# Antibody variants against uroporphyrin-III C-methyltransferase

The target is bacterial uroporphyrin-III C-methyltransferase: MLKLDRIYAKPPQAGFRVLVDRLWPRGISKVAANLDLWAKDVAPTPALRQWFNHEPDKFTAFTQKYRAELDTNPAASDFVKTVAAQSQPVILLYGAKDEVHNHAQVLKEWLTEALNEQK

The starting antibody Fv, numbered sequentially along each chain: VH: EVQLVESGGGLVQPGGSLRLSCAASGFTFSRYGMNWVRQAPGKGLEWVSWIFDPGSVIYYADSVKGRFTISRDNAKNSLSLQMNSLRDEDTAVYYCARDGYDPEDEPMGVWGQGTTVTVSS VL: DIQMTQSPSSVSASVGDRVTITCRASQGRGENLAWYQQKPGKAPKFLIYAASYLESGVPSRFSGSGSGTDFTLTISSLQPEDFATYYCLQRFSPLRTFGGGTKVEIK

Predicted complex (target, then binder):
């Protein structure tokens, strides 16, 4: 089961805690973050993040571009395997203030699709 | 235009108090973390304090902890530093500086011009 | 607290030279380091965040690199206007720490 939360949310959600930002969030210690994994290499490229620039009206285009990055990123393929191996809820943690228009929303949907592979 | 303007510096005796202010304009003040940074004459930069939005998370450098209090008034777009029990080593130019919007954005990307505090015995 | 060791403390170089400044943190992770330029009598100017991403308007002769505890700022071809003191800042810890500074002097 995949859940989303801001890294700053209180109380912290229990589960396999994964930070999916490329950079360490300011103002929080390693101990306070209490991460199981920092999956920084599945985050959007810096160029894509700068192009998006927190602009909600770009979110549809951002979604398409970020999905294209994930589809060809070996770290994303490895991350699917890591998530699939978890028996507890996986908590995707992000720093962005916009809880609707952020990359973790896109990543959650992409992972859900990858995990739902049925034969 | 994003602008930060410090005020309230001056001459004070050791053990005295001053309150510095930083007026912010050109952005939604309540959404940004704010810093105080100081620079003693001829010395390097020293981070003093940080306050995160909406003002519930505060950090101080050990050198000022217990003597300085950072605060913000989001309705007035104002950052403050209350400085008590001042010492000679607190003599410096004091800058306010704004962090970027999200945690991955620039730390202290926008700075004011500074205000000078002189603690003279 | 995280200690920052910035070196060299000063450097004299000619226009066109390549200048490299280093910062070493006692602890660190990722790319959570920024660089600032300060000219005499002025507030610091932000140059680079996340170790390597140039702020808008910063000349491309500036570059940054590094991860974890070891970071560099490079000026590929020094210009007269690059005379300044440069500072690194670690932001990994909630307590922020500047390096001691590097004064760059043009011969």

Every structure and binding outcome here is computed, and none has been measured.

## Round 1

In CDR-H3, VH Y101 hydrogen-bonds through its backbone to target R26 and K97, while VH E104 lies against target D21 and L23 and forms a salt bridge with R49. What does VH Y101W + E104Y do?

The variant is less likely to bind, by the model, which cannot place it reliably. The larger rings may crowd the loop, but neither mutation can be blamed alone.

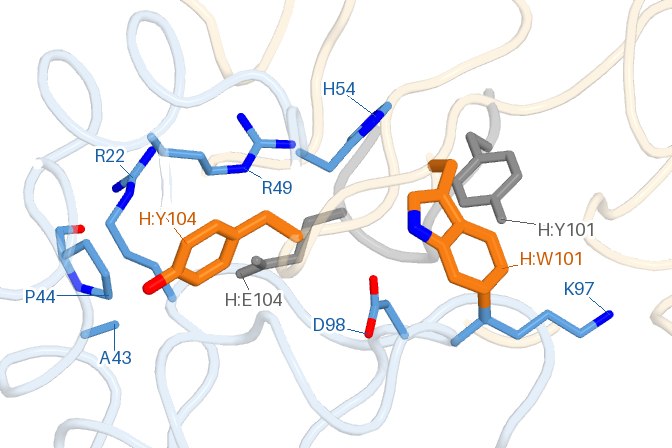
VH Y101W + E104Y, with old side chains gray, new ones orange, and target residues including R49, H54 and K97 blue. Dashes in these pictures mark polar contacts in a single prediction; a bond that most other predictions lack is treated as absent in the text.

## Round 2

VH P103 rests on target Y8, P25 and G95, and VH E104 pairs with target R49. How does VH P103D + E104D fare?

Predicted binding becomes less likely. No dependable structure emerges, so contacts cannot explain the loss or divide it between the mutations.

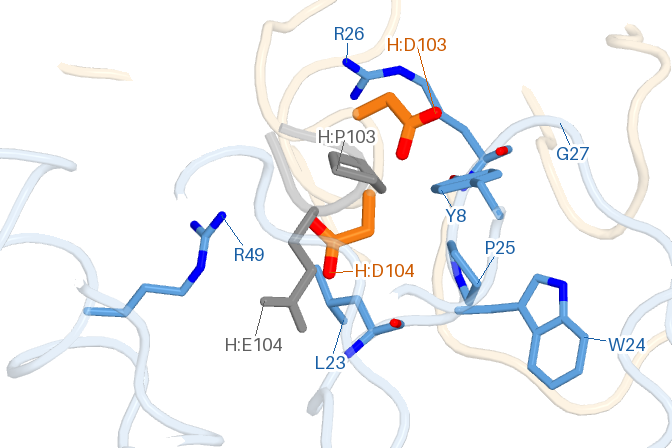
VH P103D + E104D laid onto the earlier pose, near target Y8, P25 and R49.

## Round 3

VH D102 touches target A96 and hydrogen-bonds to target H54 and the K97 backbone. What follows from VH D102V?

The model rates binding less likely and settles on no clear arrangement. Valine's side chain cannot accept hydrogen bonds, which probably costs the loop an anchor.

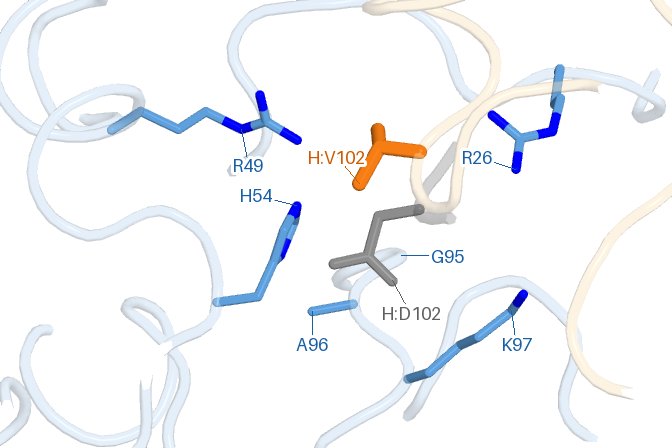
VH D102V laid onto the earlier pose, near target H54, A96 and K97.

## Round 4

In CDR-L3, VL R96 sits close to target R26, another arginine. What is the effect of VL R96S?

This variant is far more likely to bind, by the model, and becomes the best design so far. Serine makes no persistent contact at this stage, while VL R91 now leans on target R26. Relief of charge repulsion probably outweighs the losses, which include VH Y59's hydrogen bond to target G27.

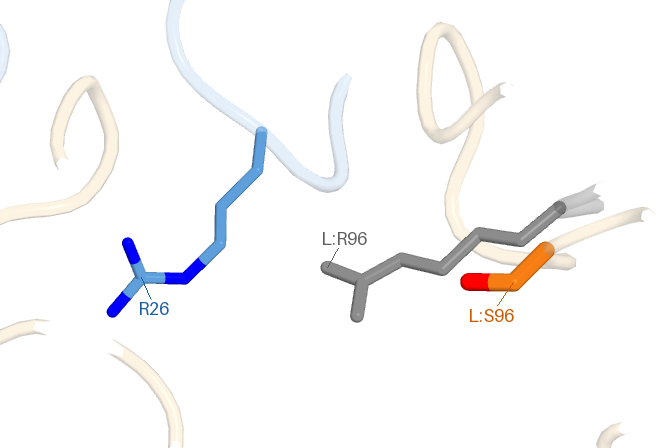
VL R96S beside target R26.

## Round 5

VH Y101 now lies against target H54 and K97, with a backbone hydrogen bond to the latter. How does VH Y101R compare?

Binding is predicted to be less likely. Arginine keeps the contact with target H54 but loses K97, plausibly because a positive chain suits the lysine less well than an aromatic ring does.

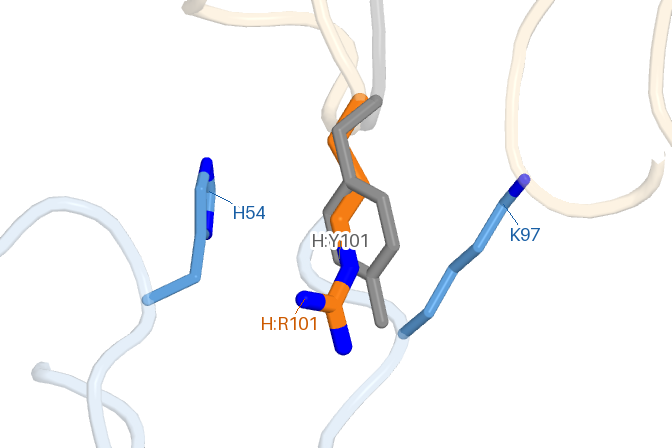
VH Y101R with target H54 and K97.

## Round 6

VL A50, in CDR-L2, touches target L23. What happens with the longer side chain of VL A50M?

By the model, the antibody is less likely to bind. Methionine reaches target R22 and P46 as well as L23, but a salt bridge between VH D53 and target K97 disappears. The added bulk may shift the fit elsewhere.

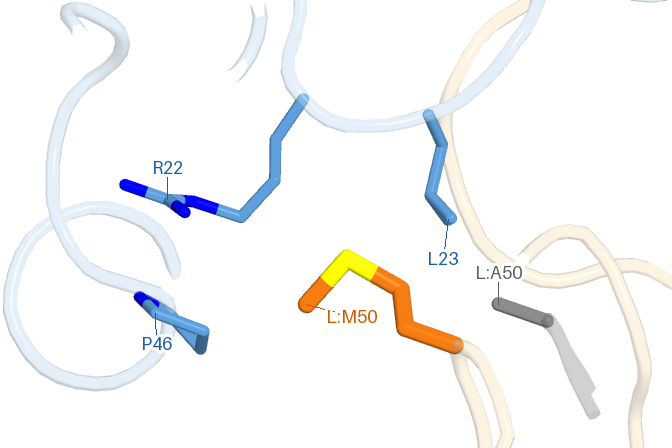
VL A50M with target R22, L23 and P46.

## Round 7

VL R91, in CDR-L3, presses against target R26 despite their shared positive charge. What does VL R91V change?

The model finds binding more likely, and the mutation is kept. Valine still touches target R26, which gains a hydrogen bond from VH N35 while losing one from VH G100. As in round 4, removing a nearby positive charge seems to help.

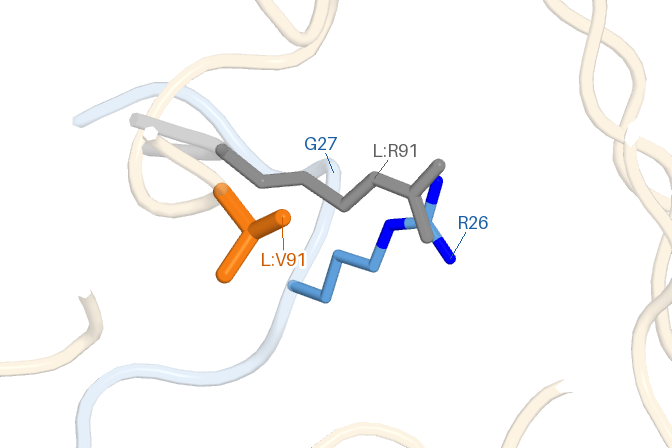
VL R91V with target R26 and G27.

## Round 8

In the best design so far, VH P103 rests on target Y8. What does VH P103D do by itself?

The predicted chance of binding is about the same, so proline stays. Aspartate hydrogen-bonds to target Y8 and touches P25, while VH D53 loses a salt bridge to target R6, perhaps an even trade. This casts suspicion on VH E104D in round 2, although the background has changed.

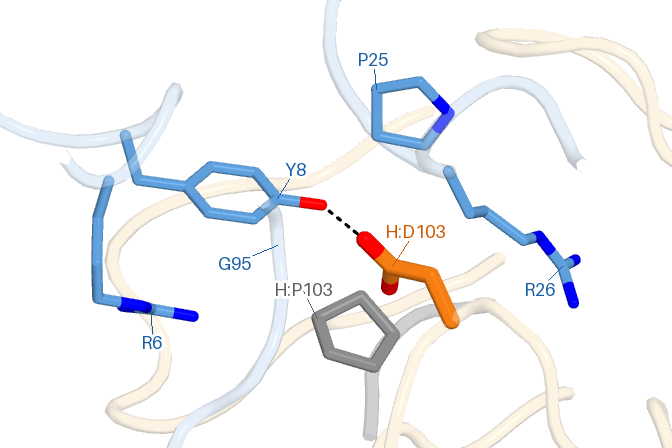
VH P103D with target R6, Y8 and P25.

## Round 9

VH Y101 meets target H54 and K97, and its backbone hydrogen-bonds to that lysine. What comes of VH Y101P?

The variant is computed to be less likely to bind. Proline retains only the contact with target H54. It has neither an aromatic ring nor a backbone NH, and either absence could explain losing target K97.

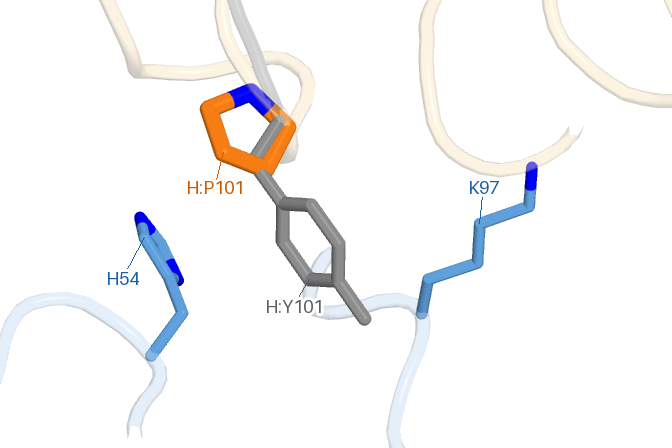
VH Y101P with target H54 and K97.

## Round 10

In CDR-L1, VL R29 lies against target K30, and VL G30 has no lasting contact. How does VL R29V + G30S perform?

Binding becomes far more likely in the model, and both mutations carry forward. Valine has no regular partner, serine meets target W38, and VL F92 now reaches target K30. Removing a positive charge beside the lysine and adding packing may both contribute, but their effects are not separated.

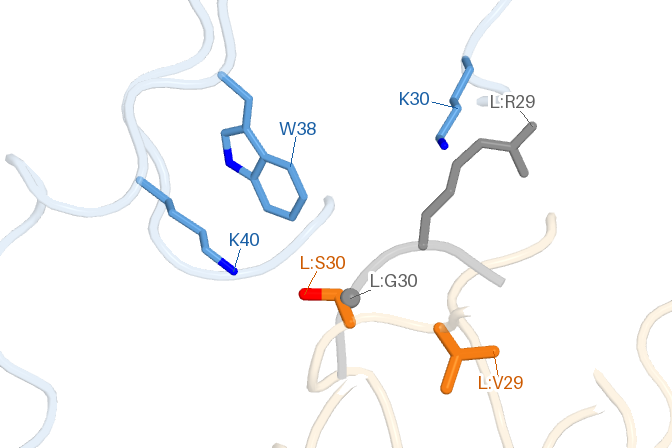
VL R29V + G30S with target K30, W38 and K40.

## Round 11

VH D102 holds target H54, A96 and the K97 backbone, while VL S30 touches target W38. What results from VH D102T + VL S30Y?

The pair is less likely to bind, by the model. Tyrosine still touches target W38, but threonine keeps only the hydrogen bond to target H54. Given round 3, losing aspartate is a plausible cause, though tyrosine may contribute.

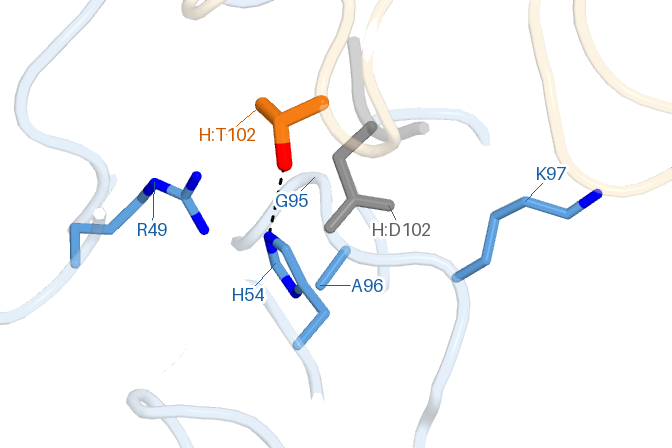
VH D102T with target H54, A96 and K97.

## Round 12

VL Y53, in CDR-L2, rests against target P46. Does VL Y53I alter the prediction?

Modelled binding is about as likely as before, and tyrosine is retained. Isoleucine only grazes target P46 and Q50, suggesting that close packing here matters little.

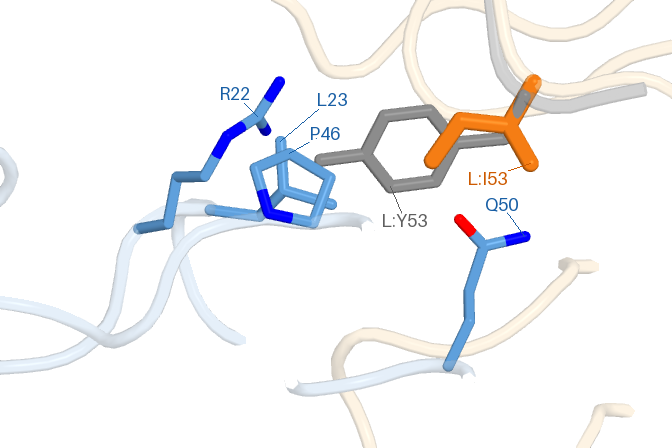
VL Y53I with target P46 and Q50.

## Round 13

In CDR-H2, VH P54 makes no consistent contact, and VH V57 just brushes target G27. What does VH P54S + V57I bring?

The model judges this variant more likely to bind, making it the best design so far. Isoleucine reaches target Y8, serine has no stable partner, and VH Y59 loses its hydrogen bond to target G27, regained in round 7. The new hydrophobic contact may explain the gain, but so may freeing the loop from proline.

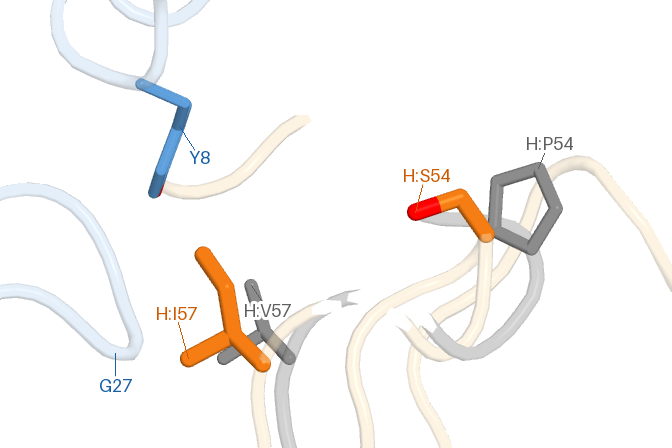
VH P54S + V57I with target Y8 and G27.

## Round 14

VH N35, in CDR-H1, hydrogen-bonds to target R26, as VH D102 does to target H54 and the K97 backbone. Where does VH N35E + D102L lead?

It makes predicted binding less likely. Glutamate forms a salt bridge with target R26, but leucine merely rests on target H54, and VH P103 slips off target Y8 and P25. Losing aspartate's hydrogen bonds probably matters again, while glutamate's own effect remains unknown.

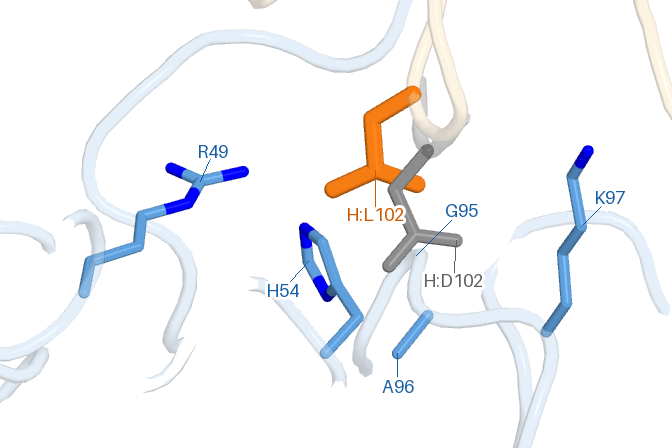
VH D102L with target H54, A96 and K97.

## Round 15

VL N32, in CDR-L1, lies against target W24 and hydrogen-bonds to its backbone. How does VL N32V turn out?

The model sees essentially no change in the likelihood of binding, and asparagine stays. Valine gives up the hydrogen bond but still touches target W24, so packing may be enough here.

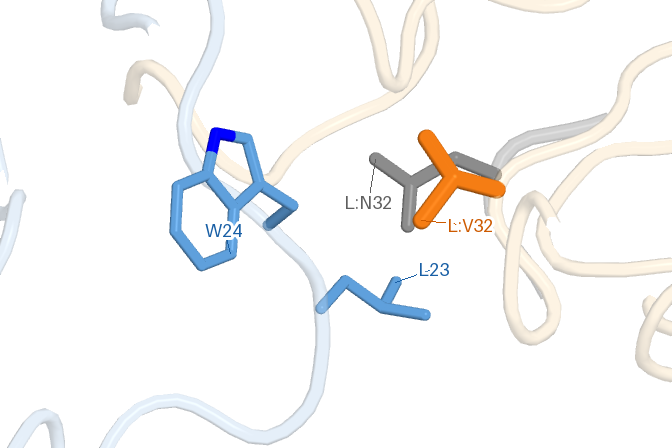
VL N32V with target L23 and W24.

## Round 16

VH Y101 covers target H54 and K97, while VL P94, in CDR-L3, lies along target G27, I28 and S29. What about VH Y101A + VL P94S?

This design is less likely to bind, according to the model. Alanine keeps just the backbone hydrogen bond to target K97, and serine scarcely reaches target I28. Lost packing at either site could be responsible.

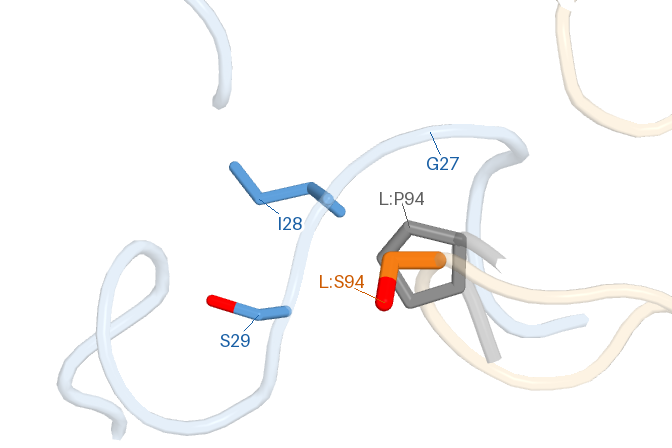
VL P94S with target G27, I28 and S29.

## Round 17

VH E104 pairs with target R49 and touches L23, but also lies near the negative target D21. VL Y53 now contacts target Q50. What does VH E104T + VL Y53F do?

The computed likelihood of binding stays about level, and neither mutation is kept. Threonine hydrogen-bonds to target R49 and touches D21, L23 and P25, while phenylalanine meets target P46 and Q50. Less repulsion from target D21 may offset the lost salt bridge.

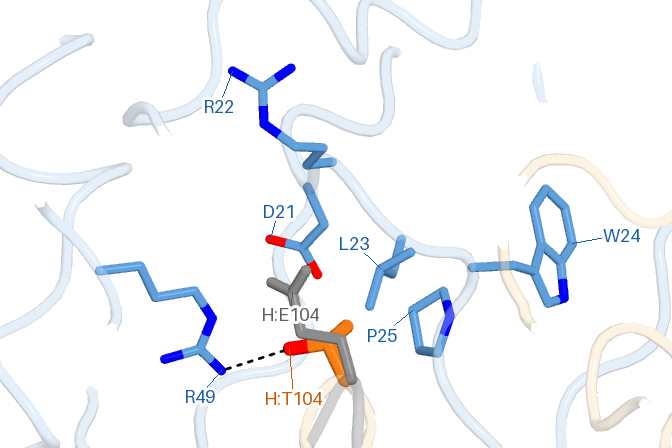
VH E104T with target D21, L23, P25 and R49.

## What this target wants from a binder

The best design overall carries VH P54S + V57I and VL R29V + G30S + R91V + R96S. By the model, it is far more likely to bind than the start.

Its sequence is: VH: EVQLVESGGGLVQPGGSLRLSCAASGFTFSRYGMNWVRQAPGKGLEWVSWIFDSGSIIYYADSVKGRFTISRDNAKNSLSLQMNSLRDEDTAVYYCARDGYDPEDEPMGVWGQGTTVTVSS VL: DIQMTQSPSSVSASVGDRVTITCRASQGVSENLAWYQQKPGKAPKFLIYAASYLESGVPSRFSGSGSGTDFTLTISSLQPEDFATYYCLQVFSPLSTFGGGTKVEIK

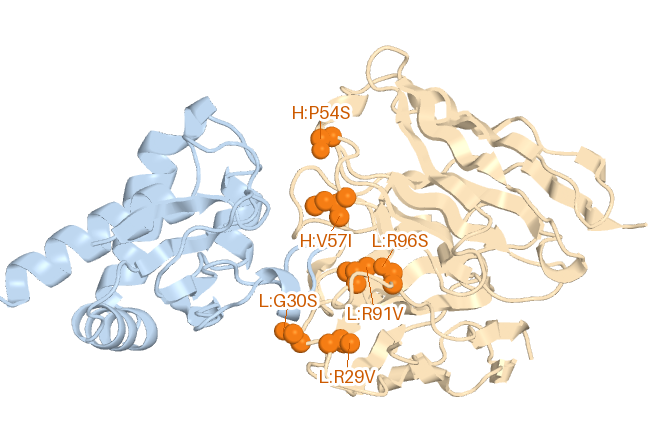
The final complex, with the target pale blue, the binder pale orange, and side chains that differ from the start as orange spheres.

Above all, the predictions favor keeping positive charge away from target R26, and probably K30. In the final model, target R26 receives a salt bridge from VH D99, hydrogen bonds from VH N35 and VL S96, and packing from VH W50 and VL V91. Compact, neutral residues suit VL 91 and 96, and VL V29 and S30 are favored as a pair.

CDR-H3 carries much of the remaining interface. The predictions favor tyrosine at VH 101 against target H54 and K97, and aspartate at VH 102 to hydrogen-bond with them. Every variant replacing either ranks lower. VH E104 and D105 pair with target R49, although threonine at VH 104 is tolerated alongside VL Y53F.

Around this core, the favored design places hydrophobic side chains on target loops: VH F52, I57 and P103 on Y8, VL F92 on W24 and W38, and VL P94 along G27 to S29. VH 103, VL 32 and VL 53 allow some variation. VL 50 appears best kept small, since methionine there touches more of the target yet makes predicted binding less likely.